Side-chain swaps in an antibody against a bacterial Trp-rich protein

A site that mixes acids, bases and histidines with a few hydrophobic side chains asks a binder to match charge and shape at once. The bacterial TIGR02450 family Trp-rich protein posed that problem to an antibody Fv across a stretch of strands and loops. All structures and binding outcomes here were predicted, and none was measured in an assay.

Target sequence: MRQRPRSRITPPRPPRPPNRFSRLKLPGSKWTALQPQNQEKHFVVHDWVETQSEELEIEAIQSHRFYKIHWKALKNADKWQMGWH

Starting Fv sequence: VH: EVQLVESGGGLVQPGGSLRLSCVASGFTFSKSQMNWVRQAPGKGLEWLSYIFPYGNETYYADSVKGRFTISRDNAKNSMYLQMNSLRAEDTAVYYCVRADIFEVDDVKVEVLASWGQGTLVTVSS VL: DIVMTQSPLSLPVTPGEPASISCRSSQSLLNDVINLLDWYLQKPGQSPQLLIYLASNRFSGVPDRFSGSGSGTDFTLKISRVEAEDVGVYYCMQSIDFYTFGQGTRLEIK

Modelled complex:
Amino acid sequence: MRQRPRSRITPPRPPRPPNRFSRLKLPGSKWTALQPQNQEKHFVVHDWVETQSEELEIEAIQSHRFYKIHWKALKNADKWQMGWH
Amino acid sequence: EVQLVESGGGLVQPGGSLRLSCVASGFTFSKSQMNWVRQAPGKGLEWLSYIFPYGNETYYADSVKGRFTISRDNAKNSMYLQMNSLRAEDTAVYYCVRADIFEVDDVKVEVLASWGQGTLVTVSS
Amino acid sequence: DIVMTQSPLSLPVTPGEPASISCRSSQSLLNDVINLLDWYLQKPGQSPQLLIYLASNRFSGVPDRFSGSGSGTDFTLKISRVEAEDVGVYYCMQSIDFYTFGQGTRLEIK
């Protein structure tokens, strides 16, 4: 029987239905991080890292810092919401 | 060789409107975040607004929100600032500013690096 | 809202002497491993020009007598030997939450 490691004292948020969107409309789209890190809440999707890439380059609009994410990460509605809220 | 040229400044009465323009050259305008920053005579710098290259999304400082509108026309390499309901405290030199992308230790960040020469707006009775 | 406070507000210097300008923010500007703090110089009659980005990196063409340091909430711009061309108003700017400038430090030759 596998022991569960100790981790968080706060439970995760309940699951939500996945976000639905068109991959072709991802460049220029707006997103809100629901569990922000570095206090970075609002993001914009720039472009695919390269032709046929599955990674996107995104920018946190408050800090102006860029990140790379897999496009499927935006499907997680516990972490991402479409638009700036 | 980046060039940013503001125009449209002048004298306007309180409550009036004015539209500023910025014409850009020497870079890919359609991929650049563009900003307006102002400086009242003898005072410091105040960031006002930016417009994002993808989606043309905008954000405003509280001091101008609801009165000023930033816009861009990528076909003309131009950015605009529509200023309505002008007040005496809006008297300033208005600068067009391009954000450039810098990378330090594998971290990419936009930095306000290219500034125009500014255009003077005077709001006076 | 982030408040940026510079000191001194007026800095008379003798040419050839060092100068130091302090910038303090009301909140930490440290984003993971980088400090989102930039320095600008506005020479008389000119638009602002970038000097230092991300706390300590000299912009292209900026002489090496300019250096930036600090982390978190306290930052310093140093000029090792002031020259007449360094006259103007120096601004720090936070960029962790949009943009806010300090009130400026006027550097003048005695």
């Amino acid at each position: 029987m596998r022991q569960r490691p100790r981790s968080r004292i706060t439970p995760p948020r309940p699951p939500r239905p996945p976000n639905r969107f068109s991959r072709l409309k991802l460049p220029g789209s707006k997103w809100t991080a629901l569990q922000p890190q570095n206090q970075e809440k609002h993001f914009v999707v720039h472009d695919w890292v390269e032709t046929q890439s599955e990674e996107l380059e995104i920018e946190a609009i408050q800090s102006h810092r860029f990140y790379k994410i897999h496009w499927k990460a935006l499907k997680n509605a516990d972490k991402w919401q479409m638009g700036w809220h | 060789e980046v060039q940013l040229v503001e125009s449209g400044g002048g004298l306007v009465q309180p409550g009036g409107s004015l539209r500023l323009s910025c014409v850009a050259s020497g870079f890919t305008f359609s991929k650049s975040q563009m900003n307006w920053v102002r400086q009242a005579p003898g005072k410091g710098l105040e960031w006002l607004s930016y417009i994002f290259p993808y989606g043309n999304e905008t954000y405003y400082a509280d001091s101008v929100k609801g009165r000023f509108t930033i816009s861009r026309d990528n076909a003309k390499n131009s950015m605009y600032l529509q200023m309505n309901s002008l007040r005496a405290e809006d008297t300033a030199v208005y600068y067009c500013v391009r954000a450039d992308i810098f990378e330090v230790d594998d971290v990419k960040v936009e930095v306000l690096a290219s500034w125009g020469q500014g255009t003077l707006v005077t709001v006076s009775s | 809202d982030i408040v940026m406070t510079q000191s001194p507000l007026s800095l008379p210097v003798t040419p050839g002497e060092p100068a130091s300008i302090s910038c303090r923010s009301s909140q930490s500007l440290l984003n993971d491993v980088i400090n989102l703090l930039d320095w600008y110089l506005q020479k008389p009659g000119q638009s602002p020009q970038l000097l230092i980005y991300l706390a300590s990196n000299r912009f292209s063409g900026v002489p090496d007598r300019f250096s930036g340091s600090g982390s978190g909430t306290d930052f310093t711009l140093k000029i090792s030997r002031v020259e007449a061309e360094d006259v103007g108003v120096y601004y720090c700017m936070q960029s962790i939450d949009f943009y806010t400038f300090g009130q400026g430090t006027r550097l003048e030759i005695k």

Numbering is sequential along each chain. Antibody residues are labelled heavy-chain or light-chain, and unlabelled residues belong to the target. Each step was made on, and compared with, the parent sequence, meaning the best design up to then.

The first step combined heavy-chain Gln33Asp with light-chain Leu36Pro and Tyr99Phe. The glutamine had grazed Glu59 and His64, the leucine lay against Ser63, and the tyrosine packed and hydrogen-bonded with His64. Following these swaps, predicted binding was greatly reduced. No reliable pose emerged, although an acid near Glu59, a proline in the loop and a missing hydroxyl were all plausible liabilities.

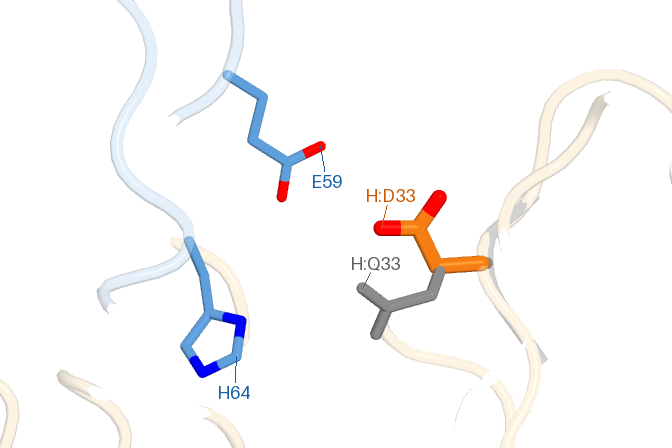
Heavy-chain Gln33Asp is overlaid on the parent pose near Glu59 and His64, with the old side chain gray, the new one orange and target residues blue. Here and below, any dashes link polar atoms that lie close in one sampled model; a bond that most other predictions lack is treated as absent in the text.

Next came heavy-chain Ile101Val with light-chain Asn31Lys and Leu36Phe. The isoleucine had packed against Phe66 and the leucine against Ser63, while the asparagine touched Asn38 and hydrogen-bonded to Glu40 and Arg65. This variant was predicted to bind far less well than the parent sequence. Its placement was uncertain, but lysine may have been a poor substitute for an amide serving both an acid and a base.

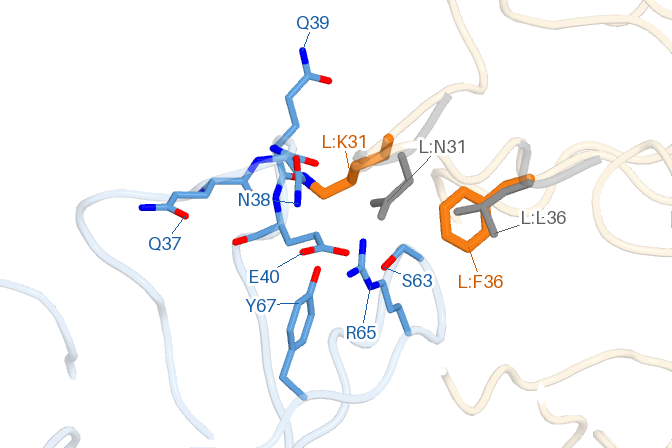
Light-chain Asn31Lys and Leu36Phe are overlaid on the parent pose near Asn38, Glu40, Ser63 and Arg65.

Heavy-chain Val109Ile and light-chain Asp97Asn altered a packing contact with His64 and a hydrogen bond to Gln62, respectively. The predicted hold on the target became much looser. With no dependable pose, there were no contacts to explain why such conservative swaps cost so much.

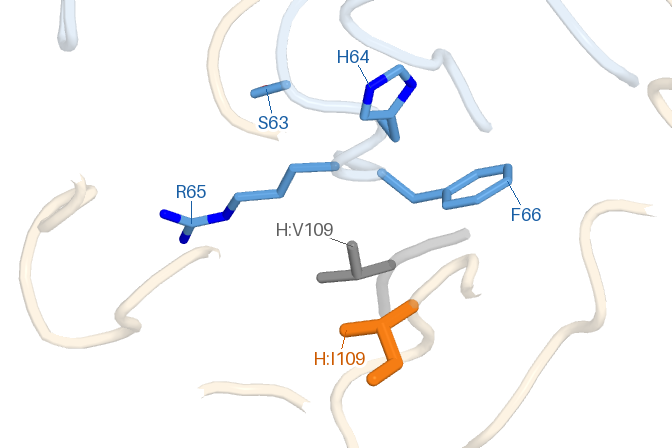
Heavy-chain Val109Ile is overlaid on the parent pose beside His64 and Arg65.

Heavy-chain Ile101Tyr changed the residue resting on Phe66, and light-chain Asp32Val replaced a salt-bridge partner of Arg65. Modelled binding fell sharply. The complex could not be placed with confidence, and either the added bulk or the lost charge might have been responsible.

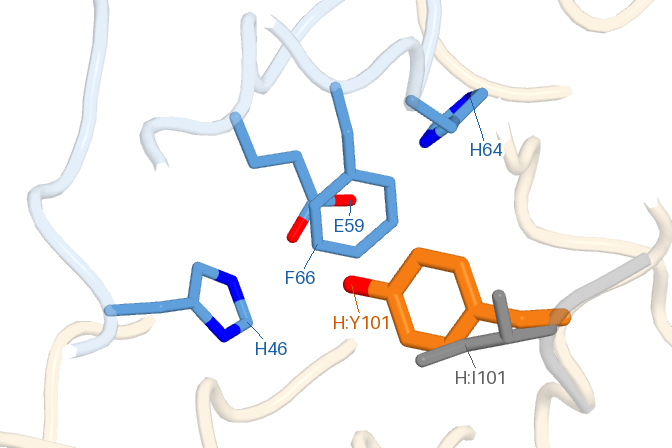
Heavy-chain Ile101Tyr is overlaid on the parent pose near Glu59 and Phe66.

The next step made heavy-chain Glu57Asp, Val109Ile and Glu110Arg. The first glutamate had touched Trp84 and paired with Lys30, and the valine lay on His64. The second glutamate packed against Phe66 and the like-charged Glu59, with a backbone hydrogen bond to His64. This design outperformed the parent sequence in predicted binding and replaced it. The aspartate kept the old contacts, the isoleucine also reached Arg65, and the arginine formed a salt bridge with Glu59 while preserving the backbone bond. Turning repulsion into attraction was the likeliest benefit, though no swap was tested alone.

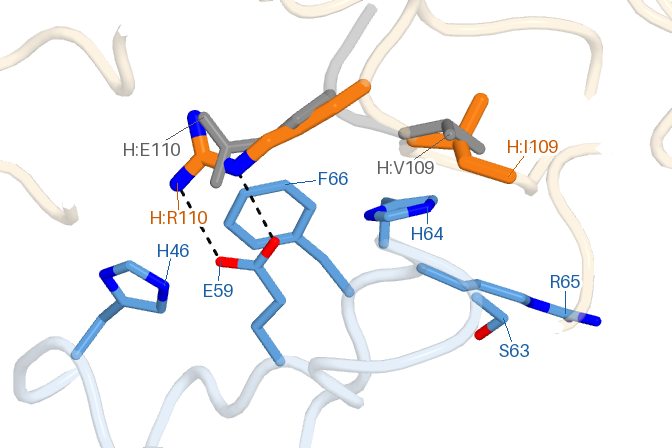
Heavy-chain Glu110Arg and Val109Ile are shown with Glu59, His64, Arg65 and Phe66.

Heavy-chain Tyr54Leu, Ile109Leu and Arg110Tyr followed. In the parent sequence the tyrosine covered Gly28 and Val44, the isoleucine touched His64 and Arg65, and the arginine paired with Glu59. The modelled grip loosened. Heavy-chain Leu54 found no stable partner, heavy-chain Leu109 retained only Arg65, and heavy-chain Tyr110 kept the packing and backbone bond without the salt bridge. Filling that space was apparently no substitute for charge, although the other losses could have contributed.

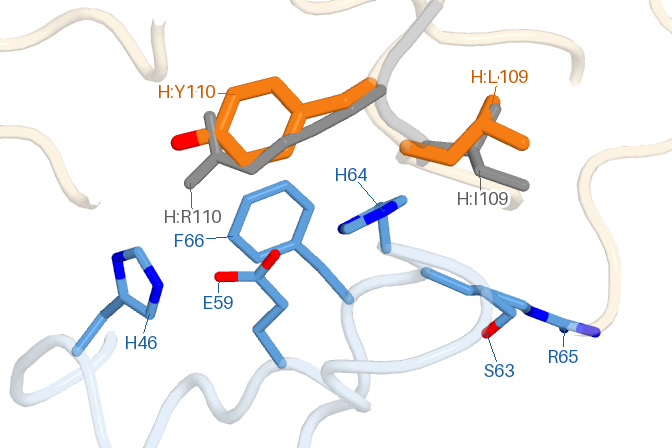
Heavy-chain Arg110Tyr and Ile109Leu are shown with Glu59, His64, Arg65 and Phe66.

Light-chain Phe98Leu and Tyr99Arg exchanged neighboring aromatics. The phenylalanine had packed on Gln62 and made backbone hydrogen bonds to it and His64, while the tyrosine packed and hydrogen-bonded with His64. After these swaps, predicted binding was reduced. The leucine kept only the backbone bond to Gln62, and the arginine touched His64 without hydrogen bonding, suggesting that the rings fitted this edge better.

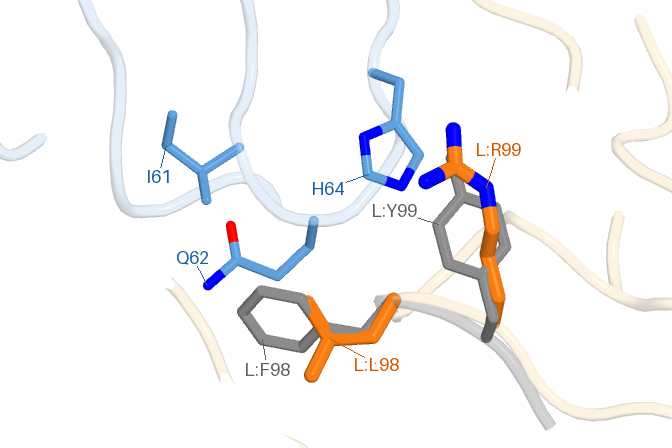
Light-chain Phe98Leu and Tyr99Arg are shown with Ile61, Gln62 and His64.

Heavy-chain Phe52Met and Tyr54Ala replaced rings lying on Val44 and Ile61, and on Gly28 and Val44, respectively. The variant roughly matched the parent sequence in predicted binding and was not kept. Methionine only brushed the target and alanine made no consistent contact, while heavy-chain Tyr50 gained packing against His64. These two rings seemed to contribute little at this stage.

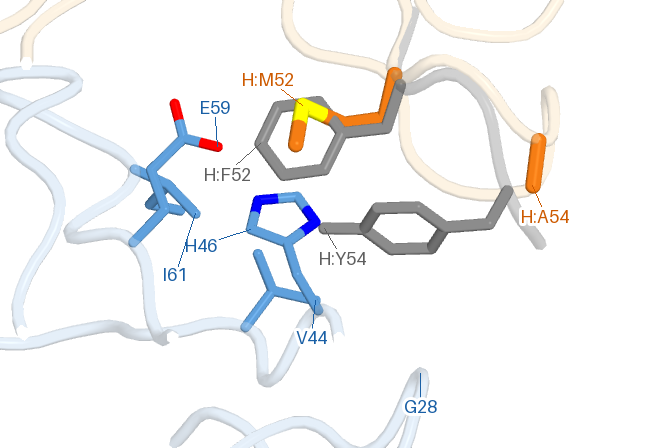
Heavy-chain Phe52Met and Tyr54Ala are shown with Gly28, Val44, His46 and Ile61.

Light-chain Phe98His and Tyr99Ser revisited the aromatics on Gln62 and His64. The predicted hold weakened. Histidine preserved just the backbone bond to Gln62, and serine lost steady contact. A hydroxyl on so short a side chain presumably could not reach His64.

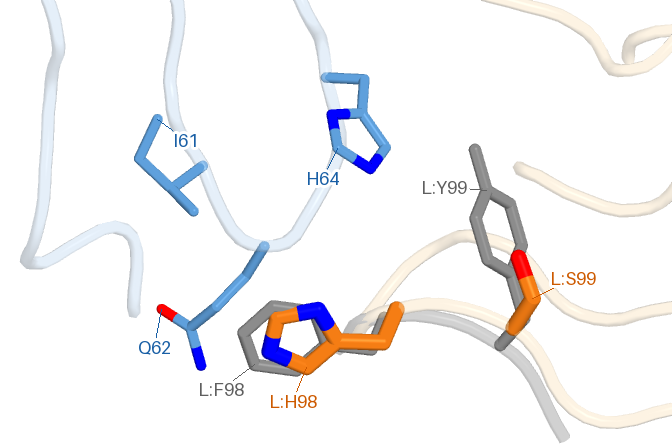
Light-chain Phe98His and Tyr99Ser are shown with Ile61, Gln62 and His64.

Light-chain Ser95Ala and Ile96Phe changed a serine with a backbone-mediated hydrogen bond to His64 and an isoleucine that skimmed Gln62 and Ser63. Predicted binding was enhanced, and this became the parent sequence. The alanine gave up that bond, but the phenylalanine packed against Asn38 and Gln39, and light-chain Asn31 gained a hydrogen bond to Asn38. Heavy-chain Gln33 and Tyr50 also engaged His64 as other contacts with it lapsed. A broad ring against the loop's amides plausibly helped, though the swaps were not separated.

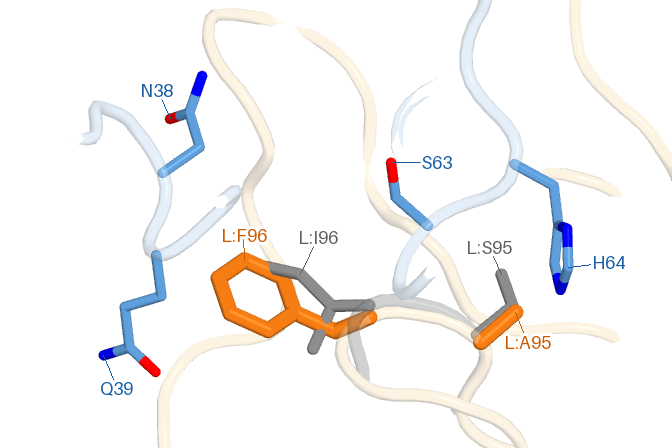
Light-chain Ile96Phe and Ser95Ala are shown with Asn38, Gln39, Ser63 and His64.

Heavy-chain Arg110Ser and light-chain Tyr99Asp replaced the salt-bridge partner of Glu59 and a hydrogen-bonding ring on His64. The variant fell short of the parent sequence in modelled binding. Serine kept its packing and backbone bond with His64 but lost Glu59 and Phe66, and aspartate scarcely met His64. Both were probably too short, and the positive charge was gone.

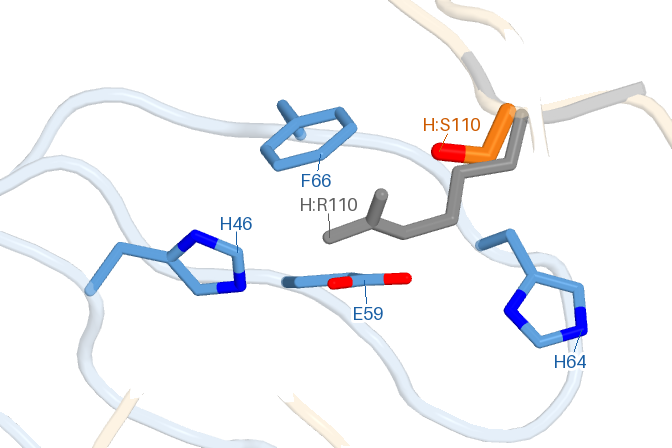
Heavy-chain Arg110Ser is shown with Glu59, His64 and Phe66.

Heavy-chain Lys108Gln came with light-chain Leu36Lys and Phe96Leu. The lysine had paired with the target's Glu57 and packed and backbone-bonded with Phe66, the leucine touched Ser63, and the phenylalanine covered Asn38 and Gln39. The computed hold was far looser. No trustworthy pose remained, so the lost salt bridge and ring were only suspects, as was the new charge.

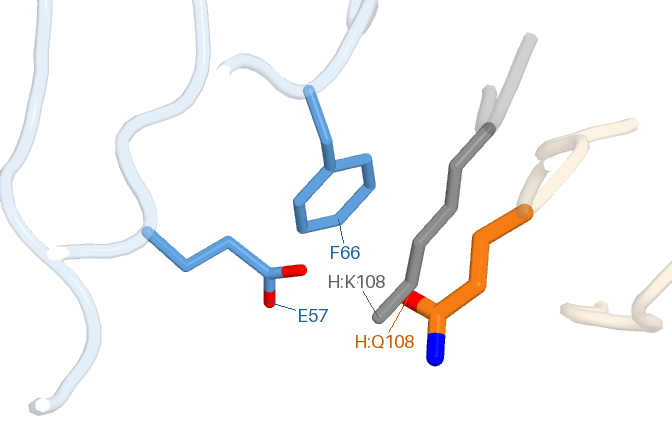
Heavy-chain Lys108Gln is overlaid on the parent pose beside the target's Glu57 and Phe66.

Heavy-chain Asp57Tyr altered the acid that paired with Lys30 and touched Trp84, alongside light-chain Asp97Asn, where the aspartate now only grazed Gln62. Predicted binding improved, and both swaps were carried forward. The tyrosine spread over Gly28, Lys30, Val44 and Trp84 and hydrogen-bonded to the Gly28 backbone, while the asparagine packed against Gln62. Broad coverage seemed to outweigh the lost salt bridge. Both swaps from the third step were now in the parent sequence, suggesting that their effect depended on context.

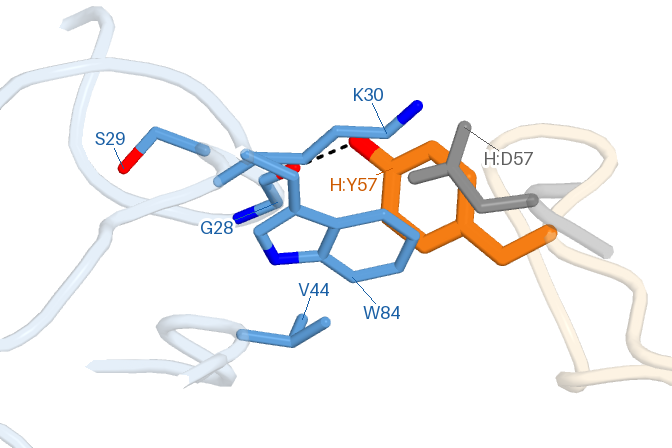
Heavy-chain Asp57Tyr is shown with Gly28, Lys30, Val44 and Trp84.

Heavy-chain Phe52Leu was paired with light-chain Asp32Asn. The ring had contacted Val44, His46, Glu59 and Ile61, and the aspartate hydrogen-bonded to Asn38 and paired with Arg65. The variant was predicted to bind about as well as the parent sequence, which stayed. Leucine made only glancing contacts, and asparagine kept a bond to Asn38 without the salt bridge. Neither lost interaction appeared essential.

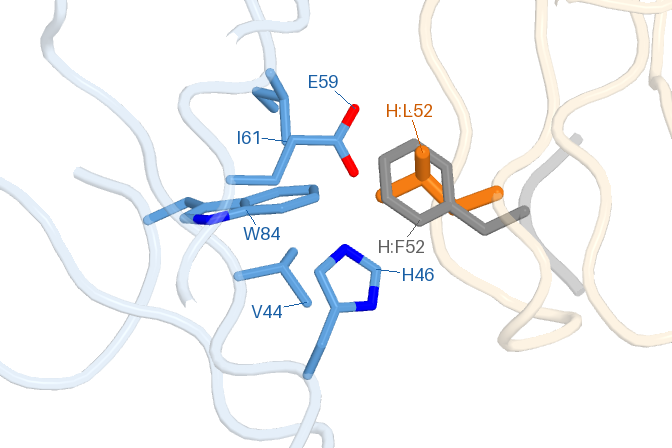
Heavy-chain Phe52Leu is shown with Val44, His46, Glu59 and Ile61.

Light-chain Asp32Asn, at the residue bridging Asn38 and Arg65, was then combined with light-chain Ile34Val, where isoleucine barely reached Arg65. The predicted hold was essentially unchanged, and the parent sequence stood. Asparagine again bonded to Asn38, and valine remained peripheral. A polar side chain seemed sufficient at light-chain 32, which might partly explain why valine there had fared poorly.

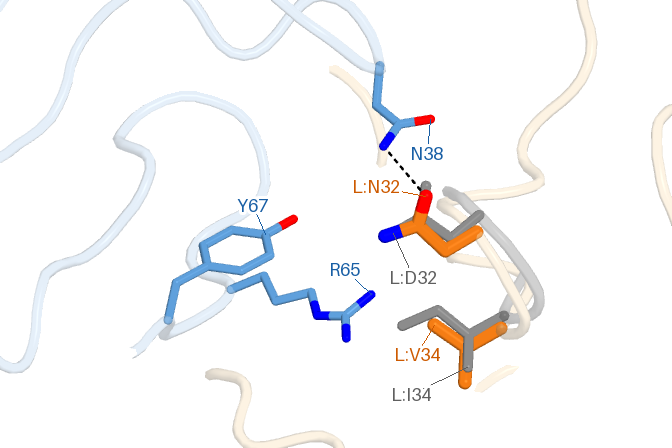
Light-chain Asp32Asn and Ile34Val are shown with Asn38, Arg65 and Tyr67.

Heavy-chain Tyr50Thr and Tyr57Lys exchanged two tyrosines. The first packed on His64 and bonded to the Ile61 backbone, and the second covered the patch from Gly28 to Trp84. Following these swaps, predicted binding was greatly reduced. Threonine lost steady contact, while lysine kept Lys30, Val44 and Trp84 but lost Gly28. Removing both hydrogen bonds to the target backbone, and setting a positive charge beside Lys30, probably accounted for it.

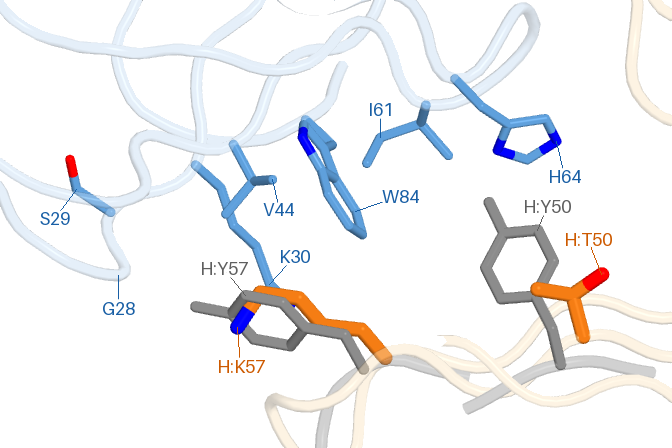
Heavy-chain Tyr57Lys and Tyr50Thr are shown with Gly28, Lys30, Ile61 and His64.

Light-chain Ile34Arg, Ala95Glu and Phe96Tyr changed two residues that skimmed the target, at Arg65 and at Gln62 and Ser63, plus the ring on Asn38 and Gln39. This design badly underperformed the parent sequence in modelled binding. The arginine brushed Glu55 and His70, the glutamate paired with Lys68, and the tyrosine lay on Tyr67. These unfamiliar partners suggested a displaced pose, perhaps because the larger, charged side chains did not fit the original one.

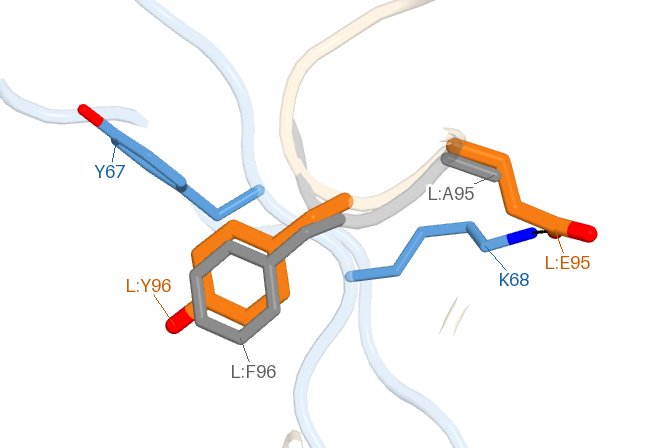
Light-chain Phe96Tyr and Ala95Glu are shown near Tyr67 and Lys68, with the parent antibody overlaid on the new pose.

Heavy-chain Phe52Leu and Lys108Asp were joined by light-chain Phe96His. The old residues had, in turn, packed around Val44, paired with the target's Glu57, and covered Asn38 and Gln39. The predicted hold became much looser. Leucine and histidine made only slight contacts, and aspartate kept Phe66 but faced the like charge of Glu57. Since the leucine had been tolerated earlier, that repulsion and the lost light-chain packing were the likelier causes.

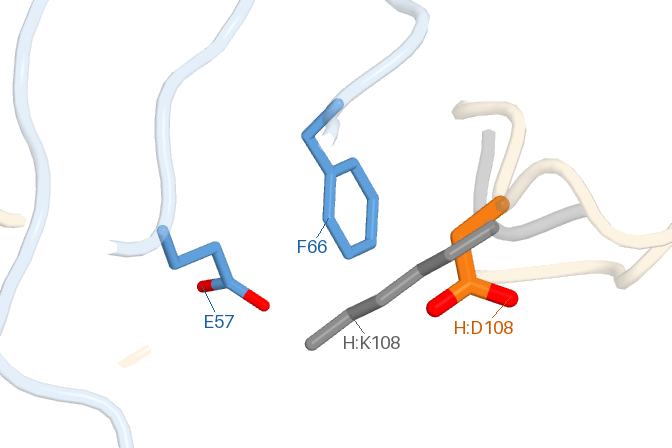
Heavy-chain Lys108Asp is shown with the target's Glu57 and Phe66.

The best design came from the thirteenth step. Relative to the start it carried heavy-chain Glu57Tyr, Val109Ile and Glu110Arg and light-chain Ser95Ala, Ile96Phe and Asp97Asn, and it was predicted to bind far better, with a confidently modelled interface.

Its sequence: VH: EVQLVESGGGLVQPGGSLRLSCVASGFTFSKSQMNWVRQAPGKGLEWLSYIFPYGNYTYYADSVKGRFTISRDNAKNSMYLQMNSLRAEDTAVYYCVRADIFEVDDVKIRVLASWGQGTLVTVSS VL: DIVMTQSPLSLPVTPGEPASISCRSSQSLLNDVINLLDWYLQKPGQSPQLLIYLASNRFSGVPDRFSGSGSGTDFTLKISRVEAEDVGVYYCMQAFNFYTFGQGTRLEIK

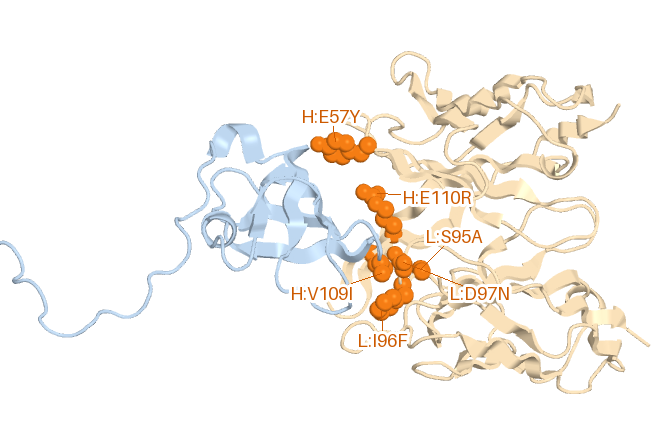
The whole complex is shown with the target pale blue, the antibody pale orange and the side chains that differ from the start as orange spheres.

The predictions favored an interface built along the target's Gln62 to Phe66, with backbone hydrogen bonds from heavy-chain 108 and 110 and light-chain 98. They favored long basic side chains at heavy-chain 108 and 110, facing the target's Glu57 and Glu59. Around these they preferred tyrosines at heavy-chain 50 and light-chain 99 for His64, tyrosine at heavy-chain 57 for the Gly28 and Trp84 patch, and phenylalanines at light-chain 96 and 98 for the loop amides. Polar residues suited light-chain 31 and 32, while heavy-chain 52 and 54 were more forgiving. Because swaps came in groups, these preferences remain inferences, but the predictions argued against like charges near Glu57, Glu59 or Lys30, against shrinking the rings around His64, and against bulky charged additions at light-chain 34 and 95.